Nanobody mutations against a PPC domain-containing protein

The target is a PPC domain-containing protein from Desulfurococcaceae.

Target sequence: MKAVPLRIGEGGVVHAEIERAVASNGLKGGFITGIGGLSEADIGFYNPATREYAREHLEAGGEVIEVASLQGNYLITADGSVSVHLHIVAGLKGRVVAGHLLHGVVKPFLEVFLVETGGEVSEVFTHRAGRIR

Starting nanobody, numbered sequentially along the chain: QVQLVESGGGLVQAGGSLRLSCAASESISSIFAVGWFRQAPGPEREFVATIIMRSGRTYYRNSVKGRFTISRDNAKNTVYLQMNNMKPEDTAVYYCAALAPVPGSTTEVRIYWGQGTQVTVSS

The predicted pose of the binder on its target:
């Protein structure tokens, strides 16, 4: 099992920087963990009253969205592209928001570990791995 | 799903300018972020510039700050990279990338990549 440390600097787009690191390190699938800060984020979550997924936009202003937990996984799809799936627990101005991270911009930095378990992730998470065909 | 087509690459003398275009197959209002990346000979693809669609905020690699400008034209579904005062070290294949929702999913996002356009800066 291999762990790759990744420090994403200010202005980095979370999904893009993780995908780049997965590709440049030749990683084949595994899980993601991290902590740090964001200047803005879009978070998705299920609303049982409407039976739809809602989006909430967070804007840090002069503060930082404090990422207490960034968790996820990554795999290589059938066409060779990287699929990254992230959830977050973050605090801003005394409020905590948790849900699917759709988009995030780093400020001042995000510290991430990419942990490789191998290509078997694509064999287990088939709903993501095979959709390219 | 989003398809991206880069154009505007070519040969330019040092100190010259080029403008790259990234045309999207779908409205860029549905895209979270668009960025430019480049790859010189070697394995690494490096970040160049990003525009955040919701805020309009832009970010640049330090080595291009002040020389390159990323912008957008929502009516044309196009993002631009204006490259001024170009240097030989800017020589690379430039890729446009978009972070966007996966069609049919409420929570899944992906990064969609263009095929790249070659930029060569002669001294």
């Amino acid at each position: 099992m291999k762990a790759v440390p990744l420090r994403i600097g200010e202005g980095g787009v979370v999904h893009a920087e993780i995908e780049r690191a997965v590709a440049s390190n030749g990683l084949k699938g595994g899980f993601i963990t991290g902590i740090g800060g964001l200047s803005e984020a879009d978070i998705g979550f299920y609303n049982p009253a409407t039976r739809e997924y809602a989006r909430e936009h967070l804007e840090a202003g002069g503060e930082v969205i404090e990422v207490a937990s960034l968790q996820g996984n990554y795999l290589i799809t059938a066409d060779g592209s990287v699929s990254v799936h992230l959830h977050i627990v973050a605090g801003l101005k005394g409020r905590v928001v948790a849900g699917h991270l759709l988009h995030g911009v780093v400020k001042p930095f995000l510290e991430v570990f990419l942990v490789e378990t191998g290509g078997e992730v694509s064999e287990v998470f088939t709903h993501r791995a095979g959709r390219i065909r | 799903q989003v398809q991206l087509v880069e154009s505007g690459g070519g040969l330019v003398q040092a100190g010259g300018s080029l403008r790259l275009s990234c045309a999207a197959s779908e409205s860029i209002s549905s895209i979270f972020a668009v960025g430019w990346f480049r790859q010189a000979p070697g394995p690494e693809r490096e970040f160049v510039a990003t525009i955040i669609m919701r805020s309009g905020r832009t970010y640049y690699r330090n080595s291009v700050k002040g020389r390159f400008t990323i912008s957008r034209d929502n009516a044309k579904n196009t993002v631009y990279l204006q490259m001024n005062n170009m240097k030989p070290e800017d020589t690379a294949v430039y890729y446009c990338a978009a972070l966007a929702p996966v069609p049919g999913s409420t929570t899944e996002v992906r990064i969609y990549w263009g095929q790249g356009t070659q930029v060569t800066v002669s001294s």

Every structure and every effect on binding described here is a computational prediction, not a measurement.

Is F32Y, in the binder's CDR1, a gain-of-affinity mutation? No, it is predicted to reduce affinity. In the starting design, our first baseline, F32 rests against the target's D42, L102 and H103. Tyrosine adds only a hydroxyl, yet the mutant cannot be placed reliably on the target, so there are no new contacts to explain the loss.

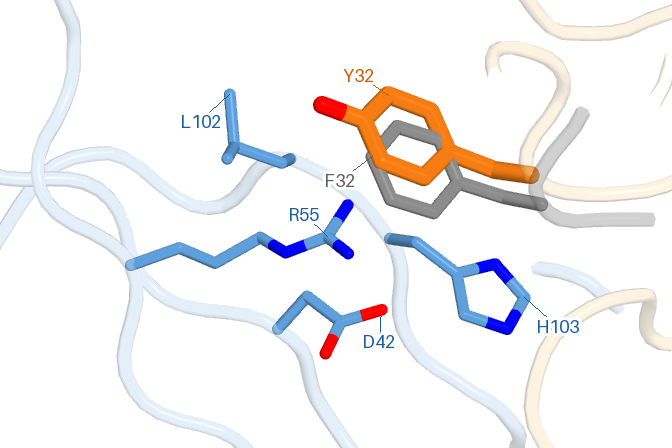
F32Y, with the old side chain in gray, the new one in orange, and target residues D42, R55, L102 and H103 in blue. These views use one predicted model apiece and draw its polar contacts as dashes; the discussion ignores those that don't recur across predictions.

Is R54Q, in CDR2, favourable or unfavourable for binding? Unfavourable, by prediction. The arginine lies against the target's H57 and hydrogen bonds to it. Glutamine is shorter and uncharged and may not reproduce that contact, although its modelled complex is too uncertain to tell.

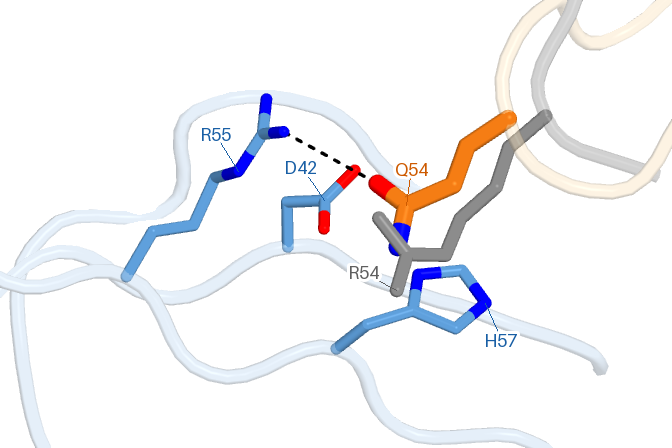
R54Q with target residues D42, R55 and H57.

If the binder carried L99Y in CDR3, would its binding get stronger? No, it is expected to weaken instead. Leucine sits against the target's H15 and H103, while tyrosine yields no dependable binding geometry. A large, rigid ring may fit poorly beside these histidines.

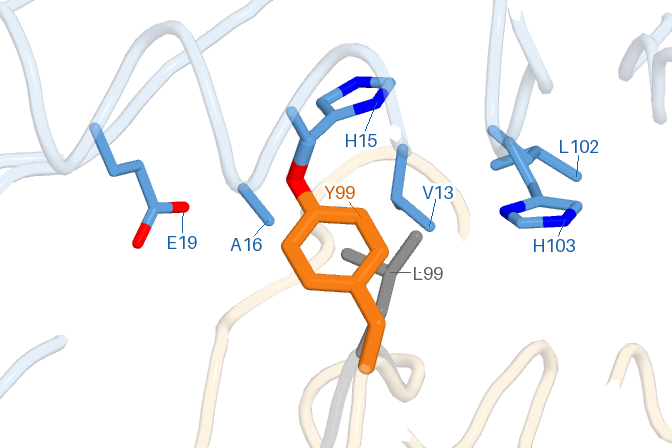
L99Y with target residues including V13, H15 and H103.

Is complex formation favoured or disfavoured by F32N? Disfavoured, in the prediction. A small polar amide replaces the ring that covers the target's D42, L102 and H103, and the binder's placement becomes uncertain. The site probably needs a broad nonpolar surface.

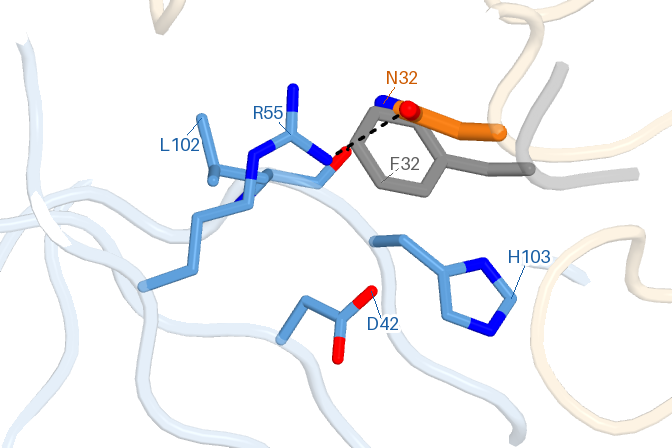
F32N with target residues D42, R55, L102 and H103.

If we swap in T107L in CDR3, does the binder hold onto the target any differently? Yes, it is predicted to hold on better. Like threonine, leucine touches the target's Y53 and H100 and makes a backbone hydrogen bond to H100, but it also reaches G44. The larger hydrophobic side chain seems to fill this aromatic patch more completely. T107L joins the baseline.

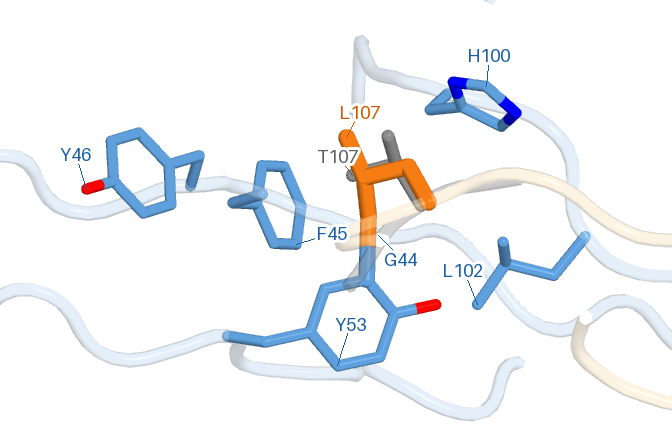
T107L with target residues including G44, Y53 and H100.

Does R57K, in CDR2, bring a gain in affinity? No, computed affinity is about unchanged. Arginine forms salt bridges with the target's E40 and E59. Lysine keeps only the link to E59, and the binder's I52 loses contact with the target's H103. These losses appear to cost little, and the baseline keeps R57.

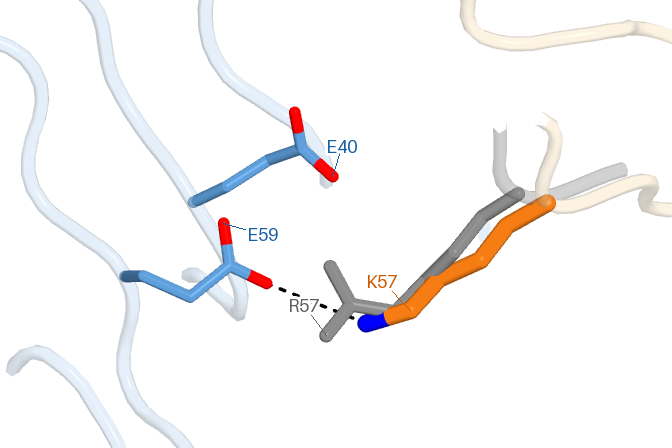
R57K with target residues E40 and E59.

Is L99K favourable or unfavourable for binding? It is predicted to be strongly unfavourable. Leucine's fit against the target's H15 and H103 gives way to a complex too uncertain to interpret. Burying a charge there would plausibly be costly, and with tyrosine also losing, the position seems to prefer a moderately sized nonpolar group.

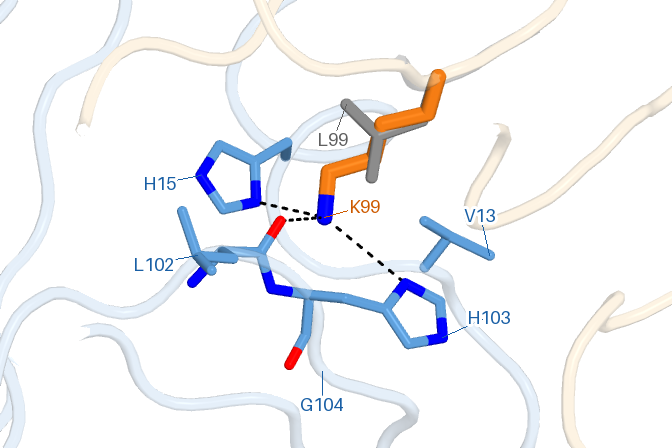
L99K with target residues including V13, H15 and H103.

With L107 now in place, would F32Y make binding stronger? No, the prediction is again weaker binding. This time the contacts can be read: tyrosine stays against the target's L102 and H103 and hydrogen bonds to its R55, but no longer touches D42. The new bond may not repay the lost packing and the cost of stripping water from the hydroxyl. F32 stays.

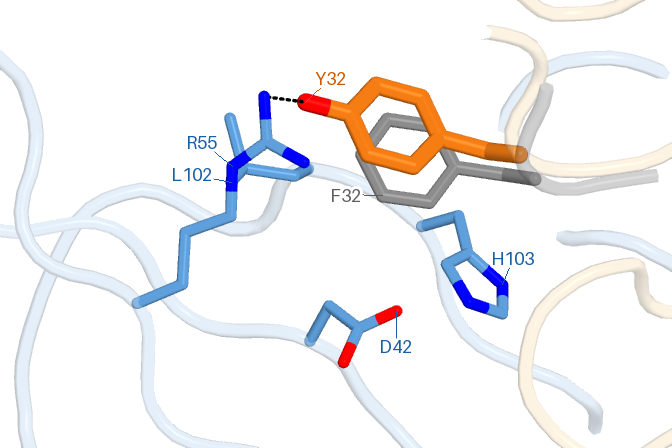
F32Y with target residues D42, R55, L102 and H103.

Is complex formation favoured or disfavoured by S55R in CDR2? Neither, as modelled. Serine hydrogen bonds to the target's E40, whereas arginine lies along E59 and forms a salt bridge with it. Trading one acidic partner for another appears to come out even, so the baseline keeps serine.

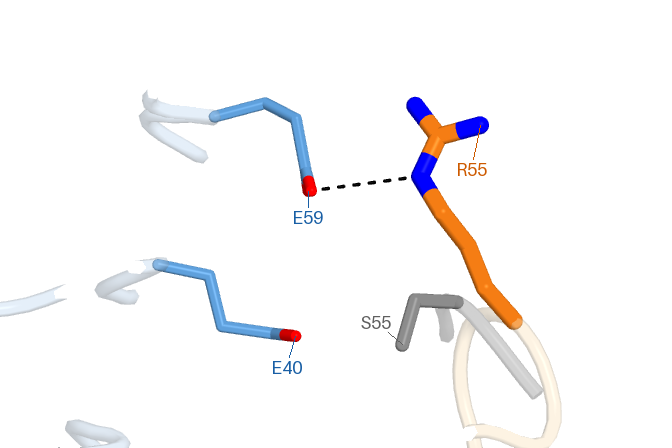
S55R with target residues E40 and E59.

If we swap in R57N, does the binder hold on any differently? Not really; its predicted hold is much as before. Salt bridges to the target's E40 and E59 become hydrogen bonds. Elsewhere, binder T50 meets target V13, and binder Y59 gains hydrogen bonds to target S39 and E40. Against that, binder F32 leaves target D42, and binder R54 loses its hydrogen bond to target H57. The changes may simply cancel, and R57 remains.

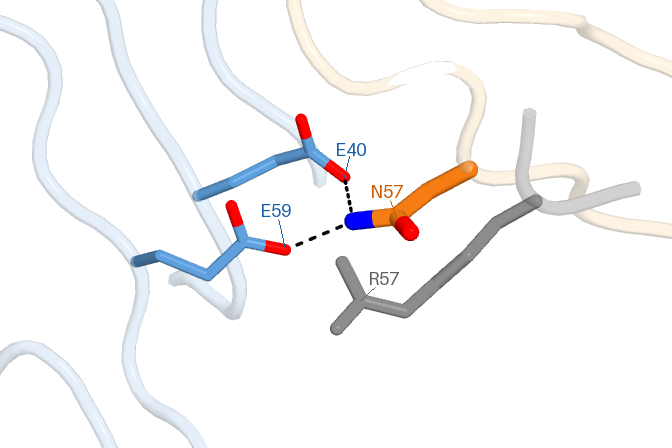
R57N with target residues E40 and E59.

Is I111T, in CDR3, a gain-of-affinity mutation? Yes, predicted affinity improves. Isoleucine leans on H15, A16 and E19 in a target helix. Threonine instead hydrogen bonds to E19, with a backbone hydrogen bond to that residue as well. A small hydroxyl-bearing side chain is probably a better neighbour for the carboxylate than a hydrocarbon is. I111T is carried forward.

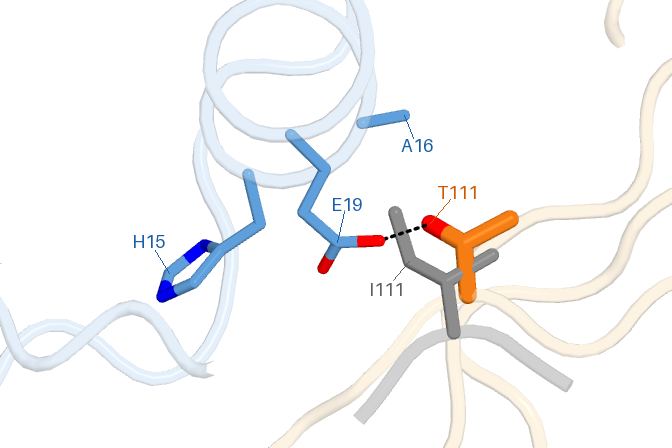
I111T with target residues H15, A16 and E19.

Is I52V, in CDR2, favourable or unfavourable for binding? Favourable, by prediction. Isoleucine contacts the target's strand residues H103 and V105, while valine, one carbon smaller, contacts E40 and H103. Binder A33 shifts from target V13 to H103, binder Y59 gains a hydrogen bond to target S39, and framework R45 gains a backbone hydrogen bond to target R20. Although binder R54 loses its hydrogen bond to target H57, the smaller side chain may let the whole surface settle more snugly. I52V enters the baseline.

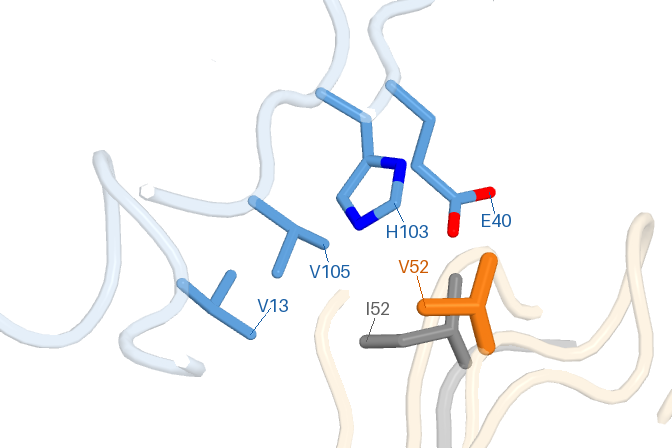
I52V with target residues V13, E40, H103 and V105.

If the binder carried P101L in CDR3, would its binding get stronger? Yes, it is expected to. Proline has no consistent contact with the target, and leucine only grazes the target's R55 and L102, so the contacts hardly explain the gain. Removing proline's backbone constraint might help the loop adjust. The baseline takes P101L.

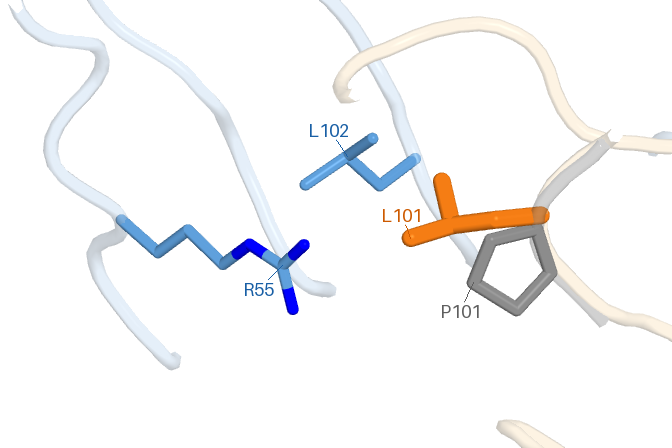
P101L with target residues R55 and L102.

Is complex formation favoured or disfavoured by V52L? Strongly disfavoured, in the prediction. Leucine still touches the target's E40 but exchanges H103 for V105. Binder A33 also loses target H103, and binder Y59 loses its hydrogen bond to target E40. Both leucine and isoleucine fare worse than valine, suggesting that extra bulk here holds neighbouring residues away from their partners. V52 stays.

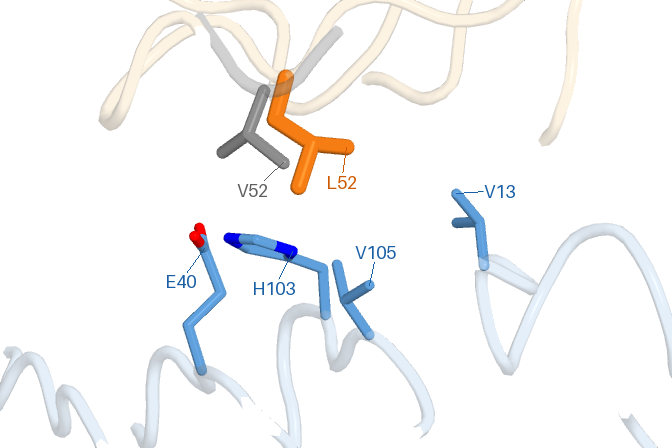
V52L with target residues V13, E40, H103 and V105.

If we swap in R110F in CDR3, does the binder hold on any differently? Yes, it is predicted to lose much of its hold. Arginine rests against the target's S81. With phenylalanine, the binder docks differently, and the ring merely brushes the target's G11, G12 and E17. Because the whole arrangement moves, the loss cannot be pinned on a particular contact. The baseline keeps R110.

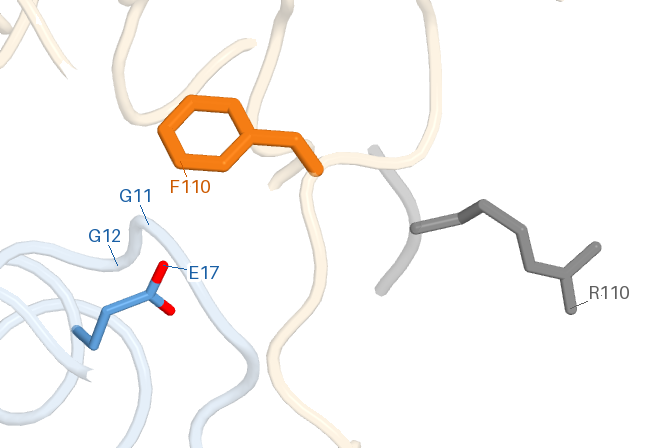
R110F, with the old binder laid onto the new pose, and target residues G11, G12 and E17.

Does A33S, in CDR1, bring a gain in affinity? Yes, computed affinity improves. Alanine already touches the target's H103, and serine keeps that contact while adding a hydrogen bond to it. The hydroxyl appears to give the histidine a polar partner with little added bulk. A33S joins the baseline.

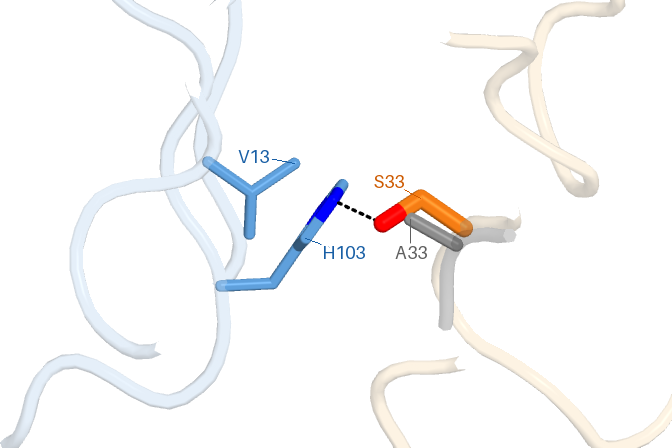
A33S with target residues V13 and H103.

Is R57L favourable or unfavourable for binding? Neither; it looks neutral in the prediction. In this baseline, arginine forms a salt bridge with the target's E40, whereas leucine only skims E40 and E59. Since lysine and asparagine are also neutral changes, charge at this position probably contributes little overall. R57 is retained.

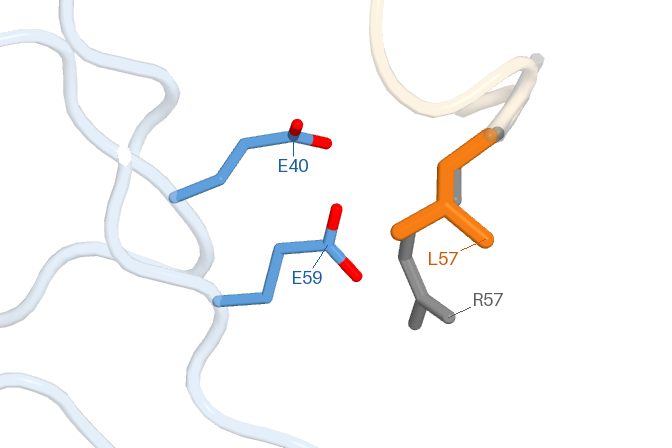
R57L with target residues E40 and E59.

The best design overall carries A33S/I52V/P101L/T107L/I111T. Its interface is modelled with confidence, and it is predicted to bind far better than the start.

Final sequence: QVQLVESGGGLVQAGGSLRLSCAASESISSIFSVGWFRQAPGPEREFVATIVMRSGRTYYRNSVKGRFTISRDNAKNTVYLQMNNMKPEDTAVYYCAALALVPGSTLEVRTYWGQGTQVTVSS

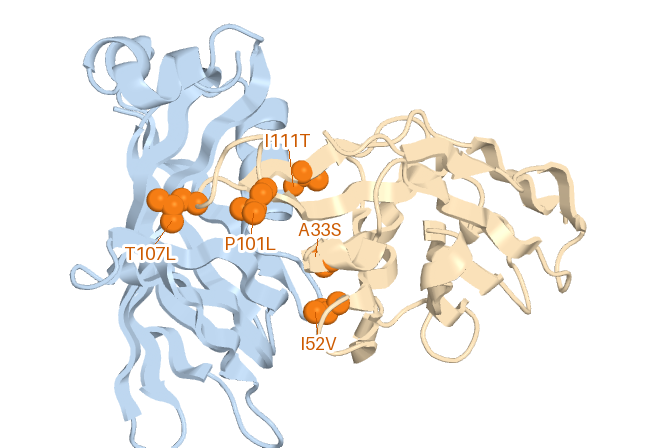
The whole final complex, with the target in pale blue, the binder in pale orange, and side chains that differ from the start as orange spheres.

So what does this target want from a binder? The predictions favour closely fitted side chains around the target's H103: phenylalanine at binder position 32, valine at 52 and leucine at 99, with serine at 33 supplying a hydrogen bond. In CDR3, they favour leucine at 107 against the target's Y53 and H100, and threonine at 111 to pair with the target's E19. Leucine at binder position 101 and arginine at 110 are also preferred, for less evident reasons, as is arginine at 54 beside the target's H57. Binder positions 55 and 57, facing the target's E40 and E59, tolerate every replacement tried.

The predictions argue against tyrosine or asparagine at binder position 32, extra bulk at 52, glutamine at 54, tyrosine or lysine at 99, and phenylalanine at 110. A new hydrogen bond or salt bridge is no guarantee of better predicted binding, and has to be weighed against the contacts it displaces.